# A nanobody against a Bacillaceae helix-turn-helix protein

An aspartate near the end of a helix is the most distinctive residue of this site on the target, a helix-turn-helix domain-containing protein from Bacillaceae. Charged, polar and aromatic nanobody side chains converge on it. All interfaces here are modelled, and all effects on binding are predicted rather than measured.

Target sequence: MKEVTGKQLERLRNKEGWSKSDVARKLGIKTVSTYANWEYGIRQPDHEMLVKIADLYNVSTDFLLGREVEKSNLSLAFEDGGESLTPDEEEHLEAELKKYRELKKRFMSEKNRDNS

Starting nanobody: QVQLVESGGGSVQAGGSLRLSCAASGKILRFRTLGWFRQAPGKEREGVAALNPRRGRAYYADSVKGRFTVSLDNAKNTVYLQMNSLKPEDTALYYCAAGHRGPGFSLFEDDYDYWGQGTQVTVSA

A model of the two together, with the target as the first chain:
């Protein structure tokens, strides 16, 4: 569990091209070693810091913790660390995704049929 | 390209309140970070408040925590800064800023691509 969070932190930092010092500065952490100990799995960020890290990288806290929440496909698309989608928000996004997929499917089907 | 226009600045006595507004020409949900900065005479511009517009949580400089609140109105495409319990040291030119790339929030101006012209806030003793 601690090791997974540390690996996720390192991956996210490397993806952005940031040093450990850069991330510590962006999070408002005075000592780089505090952040480094999280990456090494020696310590864990507290709840408030975990949410801040999720907001920094635009990922879910579940992703940082190495957890995946089994929900509708639309729930997996959002990275709102402190807020769950309401039922009407989920329904709306599912409808929009369904419409997009149907349009894409019809385009591919019509392209094959109307090859003229 | 993107235009940001601040309003709501003015003069107020210490202990008073002001609400700044920042109207954006582009959709604010497209940005990674939205922020408020300020520059007092003879000082460097400093971050005051920032948020990831898709997540809604705001982060503040220590000097304004508990007194300032940033919020957004997606329907009006506007970002607000509610400033309460104002002090003379809050006197500054206040800027709205938006970052398209980079971190999900930032109090550092290097992470911002678009800037408003600024609105003056003056707090008298």
């Amino acid at each position: 569990m601690k090791e997974v969070t540390g690996k996720q932190l390192e991956r996210l930092r490397n993806k952005e091209g940031w040093s450990k010092s850069d991330v510590a500065r962006k999070l408002g952490i005075k000592t780089v070693s505090t952040y480094a100990n999280w990456e090494y799995g020696i310590r864990q960020p507290d709840h408030e810091m975990l949410v801040k890290i999720a907001d920094l990288y635009n990922v879910s806290t579940d992703f940082l913790l190495g957890r995946e929440v089994e929900k509708s496909n639309l729930s997996l698309a959002f990275e709102d660390g402190g807020e769950s989608l309401t039922p009407d928000e989920e329904e709306h996004l599912e409808a929009e995704l369904k419409k997009y997929r149907e349009l894409k499917k019809r385009f591919m089907s019509e392209k094959n049929r109307d090859n003229s | 390209q993107v235009q940001l226009v601040e309003s709501g600045g003015g003069s107020v006595q210490a202990g008073g309140s002001l609400r700044l507004s920042c109207a954006a020409s582009g959709k604010i949900l497209r940005f990674r970070t939205l922020g408020w900065f300020r520059q007092a005479p003879g000082k460097e511009r400093e971050g005051v408040a920032a948020l990831n517009p898709r997540r809604g949580r705001a982060y503040y400089a220590d000097s304004v925590k508990g007194r300032f609140t940033v919020s957004l109105d997606n329907a009006k495409n506007t970002v607000y800064l509610q400033m309460n319990s104002l002090k003379p040291e809050d006197t500054a030119l206040y800027y709205c800023a938006a970052g398209h790339r980079g971190p999900g929030f930032s109090l550092f101006e290097d992470d911002y691509d678009y800037w408003g012209q600024g609105t003056q806030v003056t707090v008298s003793a």

Numbering is sequential along each chain, not by an antibody scheme. In the starting binder's CDR2, Arg55 and Arg57 form salt bridges with target Asp55, while Asn52 and Tyr59 hydrogen-bond to it. In CDR3, Pro103, Gly104 and Phe105 gather around target Leu56, Phe108 rests on target Arg25, and Asp111 pairs with target Lys26. Each candidate mutates the working design, meaning the best binder so far.

## Arginines of CDR2 and CDR1

Mutating Arg54 to Tyr and Arg55 to Ile is predicted to render the binder far less potent at binding the target. Arg54 only grazes target Asn58, but Arg55 pairs with target Asp55 and hydrogen-bonds to the backbone of target Val59. The candidate has no reliable pose, plausibly because isoleucine can do neither, although the two mutations are not separated here.

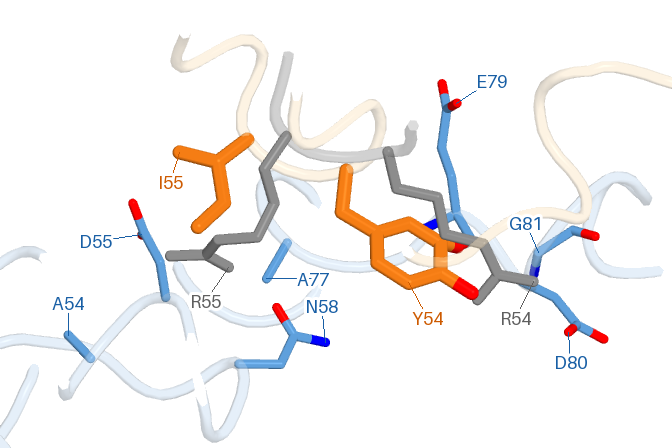
Arg54 to Tyr and Arg55 to Ile near target Ala54, Asp55 and Asn58, with old side chains gray, new ones orange and target residues blue. Dashes in these pictures mark polar contacts in a single prediction; only those that persist from model to model count as bonds in the text.

For the Arg30 to Ser candidate, predicted affinity declines. This CDR1 arginine has no persistent target contact, and the serine variant cannot be placed with confidence, so the contacts leave the decline unexplained.

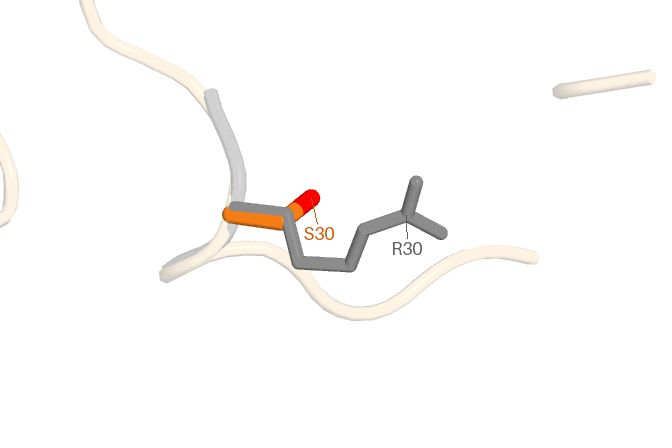
Arg30 to Ser, with no target residue near enough to draw.

## CDR3 at the basic patch

With Asp110 mutated to Glu, computed affinity for the target increases. The aspartate has no steady partner, whereas the glutamate forms salt bridges with target Arg25 and Lys26. Its extra methylene probably brings the same negative charge within reach of these basic side chains. This candidate becomes the working design.

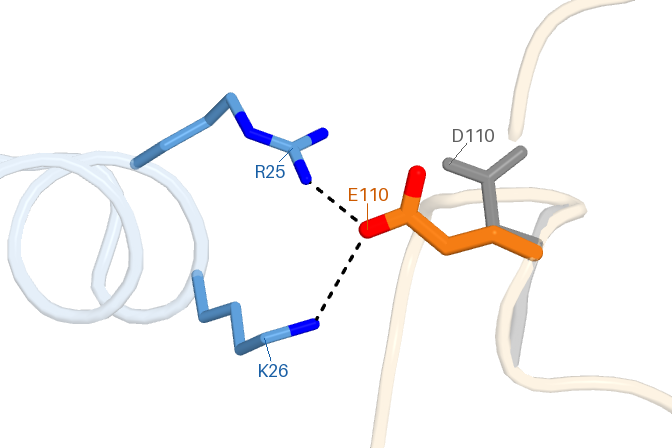
Asp110 to Glu beside target Arg25 and Lys26.

## The loops around target Asp55 and Leu56

The candidate carrying Arg55 to Ile alone greatly underperforms the working design in predicted binding. Here Arg55 bridges to target Asp55 and hydrogen-bonds to the backbone of target Ala54, Asn58 and Val59. Isoleucine yields no dependable pose, suggesting that this helix end favors a long, positively charged hydrogen-bond donor.

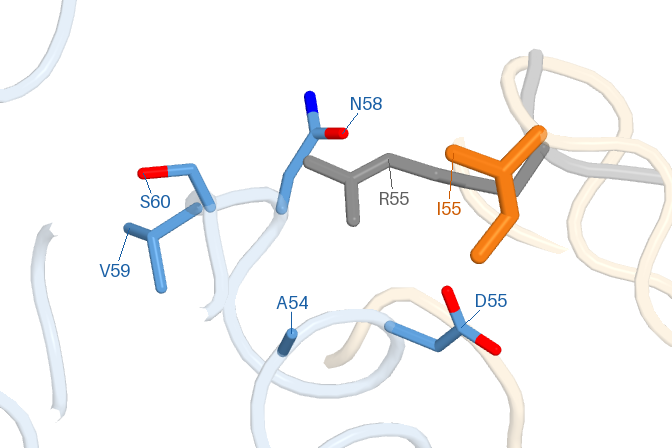
Arg55 to Ile among target Ala54, Asp55, Asn58 and Val59.

Gly104 to Ser, compared with the working design, is predicted to reduce affinity sharply. The glycine makes a main-chain hydrogen bond with the backbone of target Leu56, and no convincing pose emerges with serine. A side chain may crowd this close approach or disfavor a loop shape that glycine permits.

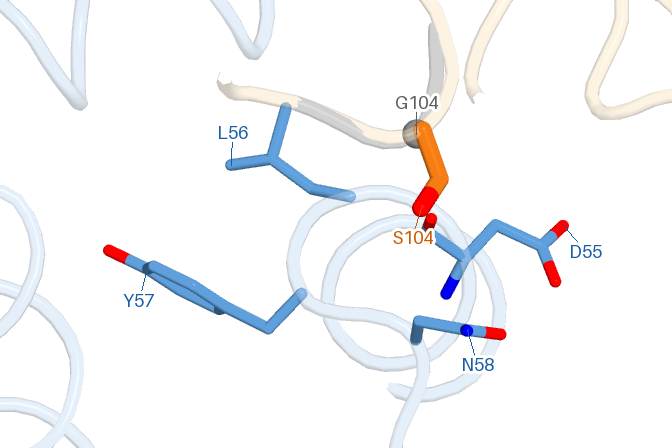
Gly104 to Ser beside target Asp55, Leu56 and Tyr57.

Leu29 to Ile leaves the binder, by prediction, neither more nor less potent. The pose shifts, but neither isomer steadily engages the target from this CDR1 position, which fits the neutral result. The working design keeps leucine.

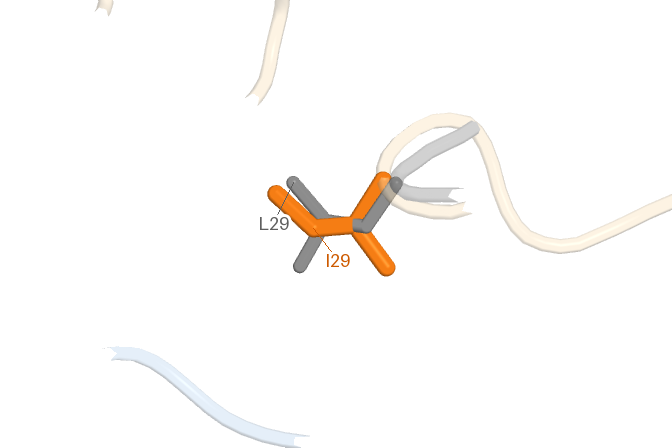
Leu29 to Ile, with no target residue in drawing range.

For the candidate combining Arg54 to His with Phe105 to Asp, modelled affinity declines steeply. Arg54 merely brushes target Asn58 and Glu91, whereas Phe105 lies against target Lys52, Asp55 and Leu56. The new pose is unresolved. Replacing the ring with a carboxylate near target Asp55 could cost packing and add repulsion, though the histidine may also contribute.

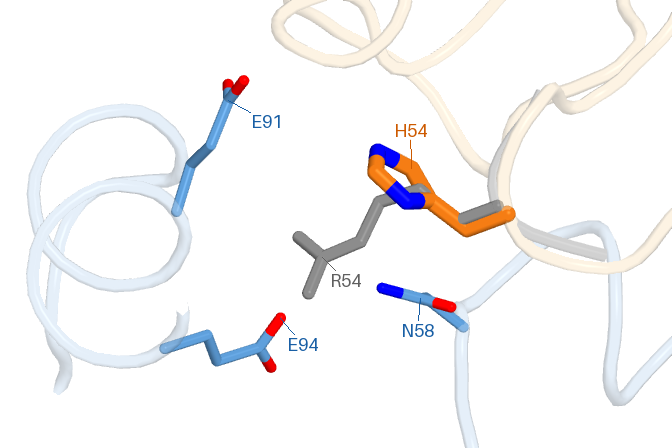
Arg54 to His near target Asn58, Glu91 and Glu94.

With Arg57 mutated to Thr and His100 to Tyr, predicted affinity increases. Arg57 leans on target Val51 and forms a salt bridge with target Asp55; threonine instead hydrogen-bonds to that aspartate and nestles against it. In CDR3, His100 skims target Pro87, while the tyrosine has no lasting contact. A compact hydroxyl side chain may suit an aspartate already paired with binder Arg55, but neither mutation can be credited alone. Both join Glu110 in the working design.

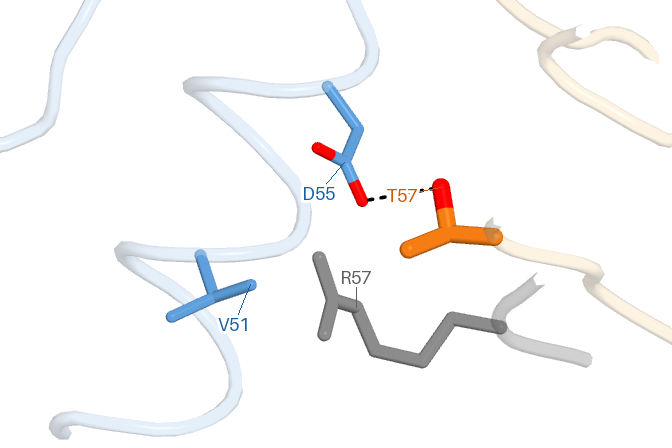
Arg57 to Thr beside target Val51 and Asp55.

The candidate with Arg30 to Ser and Thr57 to Ser parallels the working design in computed binding. In a shifted pose, Ser57 keeps the hydrogen bond to target Asp55 without threonine's packing, hinting that the hydroxyl suffices. Binder position 30 has no steady contact either way, and why serine is tolerated there now but not earlier is unclear. Neither mutation is retained.

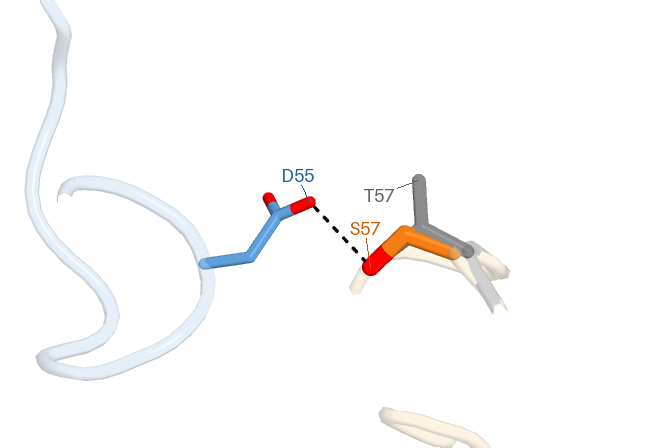
Thr57 to Ser beside target Asp55.

## Aromatic contacts and their surroundings

Tyr59 to Phe together with Phe108 to Asn is predicted to reduce affinity greatly. Tyr59 sits against target Lys52 and Asp55, hydrogen-bonding to the latter, and Phe108 lies on target Arg25. No trustworthy pose remains. The missing hydroxyl, the missing ring or both could be responsible.

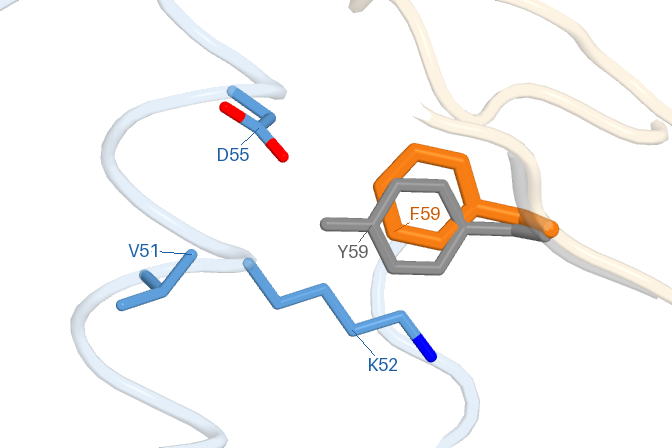
Tyr59 to Phe near target Val51, Lys52 and Asp55.

Arg32 to Tyr with Gly104 to Ser is expected to render the binder much less potent. Arg32, in CDR1, makes only glancing contact with target Leu56, Tyr57 and Asn58, and the candidate cannot be reliably positioned. Because Ser104 is strongly unfavorable on its own, disturbance of the backbone bond to target Leu56 is the simplest interpretation.

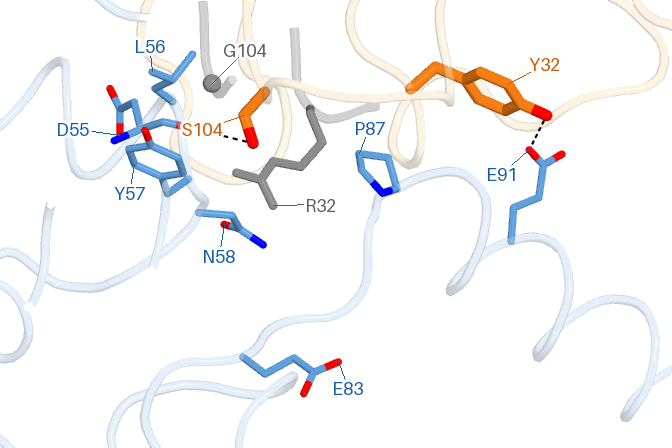
Arg32 to Tyr and Gly104 to Ser near target Asp55, Leu56, Tyr57 and Asn58.

For the Asp113 to Ser candidate, predicted affinity holds steady. Neither residue at this CDR3 position maintains a target contact. Binder Arg30 newly settles against target Pro87 without evident net benefit, and the mutation is not carried forward.

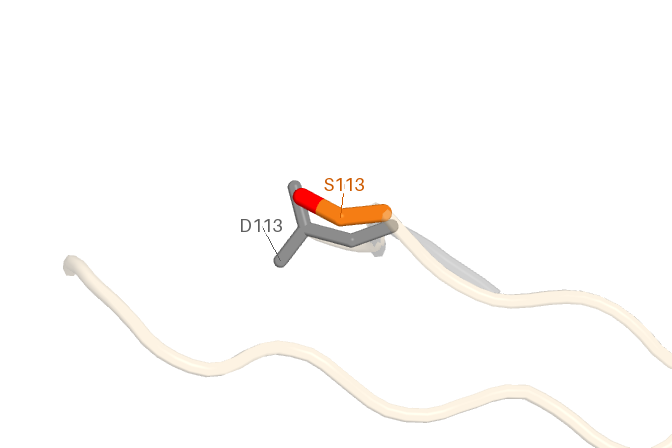
Asp113 to Ser, with no target residue close enough to show.

With Arg55 mutated to Asn and Tyr59 to Phe, computed affinity decreases markedly. Both original residues make polar contacts with target Asp55, and their replacements give no credible pose. Asparagine is polar but short and uncharged, while phenylalanine lacks the hydroxyl, so either could loosen the hold on that aspartate.

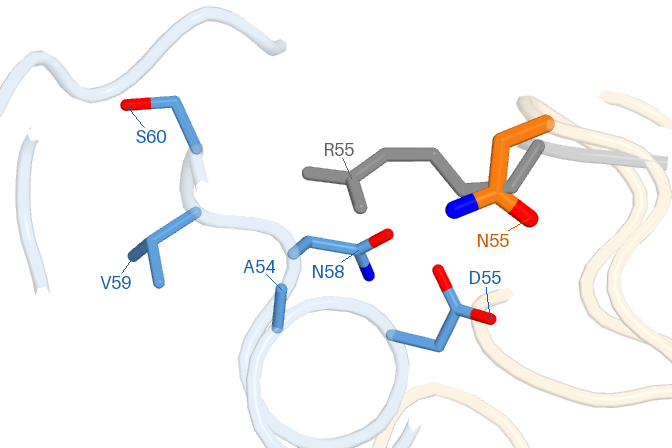
Arg55 to Asn among target Ala54, Asp55, Asn58 and Val59.

The candidate with Gly99 to Asn and Phe108 to Tyr underperforms the working design in modelled binding. Tyr108 still rests on target Arg25, and binder position 99 has no steady contact before or after, but binder Glu110 loses its salt bridge to target Lys26. Either mutation might nudge CDR3 out of alignment with the basic patch.

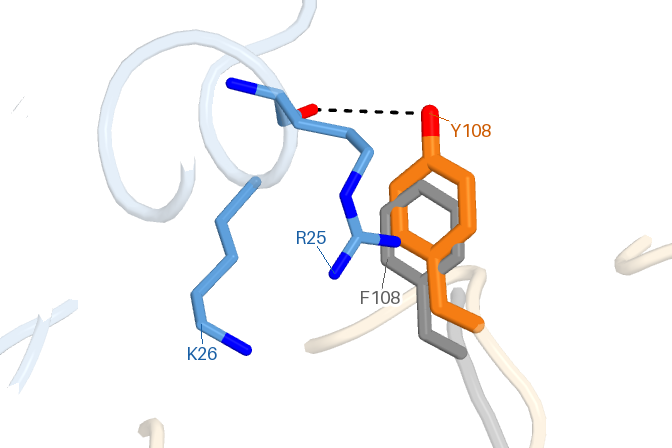
Phe108 to Tyr beside target Arg25 and Lys26.

Lys27 to Tyr with Phe105 to Asn is predicted to lower affinity severely. Lys27, in CDR1, has no regular target partner, whereas Phe105 covers target Lys52, Asp55 and Leu56. The candidate's placement is uncertain. Lost aromatic packing is the likelier cause, although Phe105 is never mutated alone.

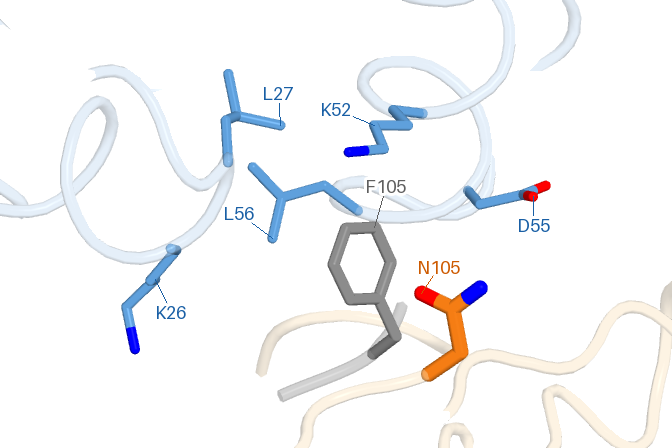
Phe105 to Asn near target Lys52, Asp55 and Leu56.

## The whole interface

The best design carries Arg57 to Thr, His100 to Tyr and Asp110 to Glu. Its predicted binding is far better than that of the starting nanobody, and its interface is modelled with moderate confidence.

Final nanobody: QVQLVESGGGSVQAGGSLRLSCAASGKILRFRTLGWFRQAPGKEREGVAALNPRRGTAYYADSVKGRFTVSLDNAKNTVYLQMNSLKPEDTALYYCAAGYRGPGFSLFEEDYDYWGQGTQVTVSA

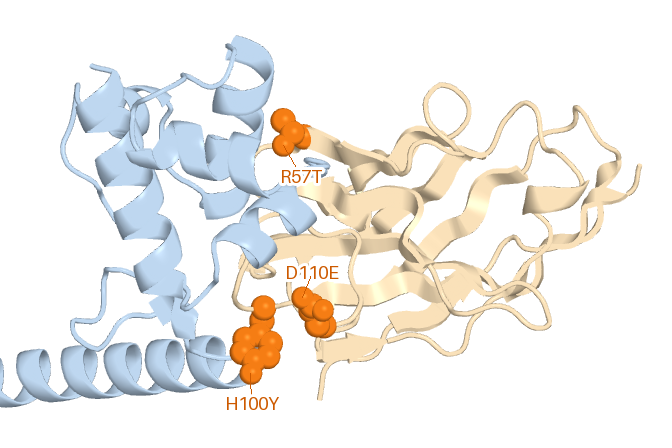
The final complex, with the target pale blue, the binder pale orange and side chains that differ from the start as orange spheres.

The predictions favor a binder that surrounds target Asp55 with polar partners: above all Arg55, alongside Asn52, Tyr59 and a small hydroxyl residue at position 57, though threonine's gain is seen only together with Tyr100. In CDR3, they favor glycine at 104 against the backbone of target Leu56 and, on evidence from paired mutations, phenylalanine at 105 and 108. Pro103, never varied, adds nonpolar contact with target Trp18 and Leu56. Target Arg25 and Lys26 are best met by acidic side chains with enough reach, with binder Glu110 supplementing Asp111.

The changes to avoid are a short, neutral residue at binder position 55, serine at 104 and, less certainly, small polar replacements for the CDR3 phenylalanines or removal of the Tyr59 hydroxyl. Single mutations at positions that stay out of contact bring no predicted gain.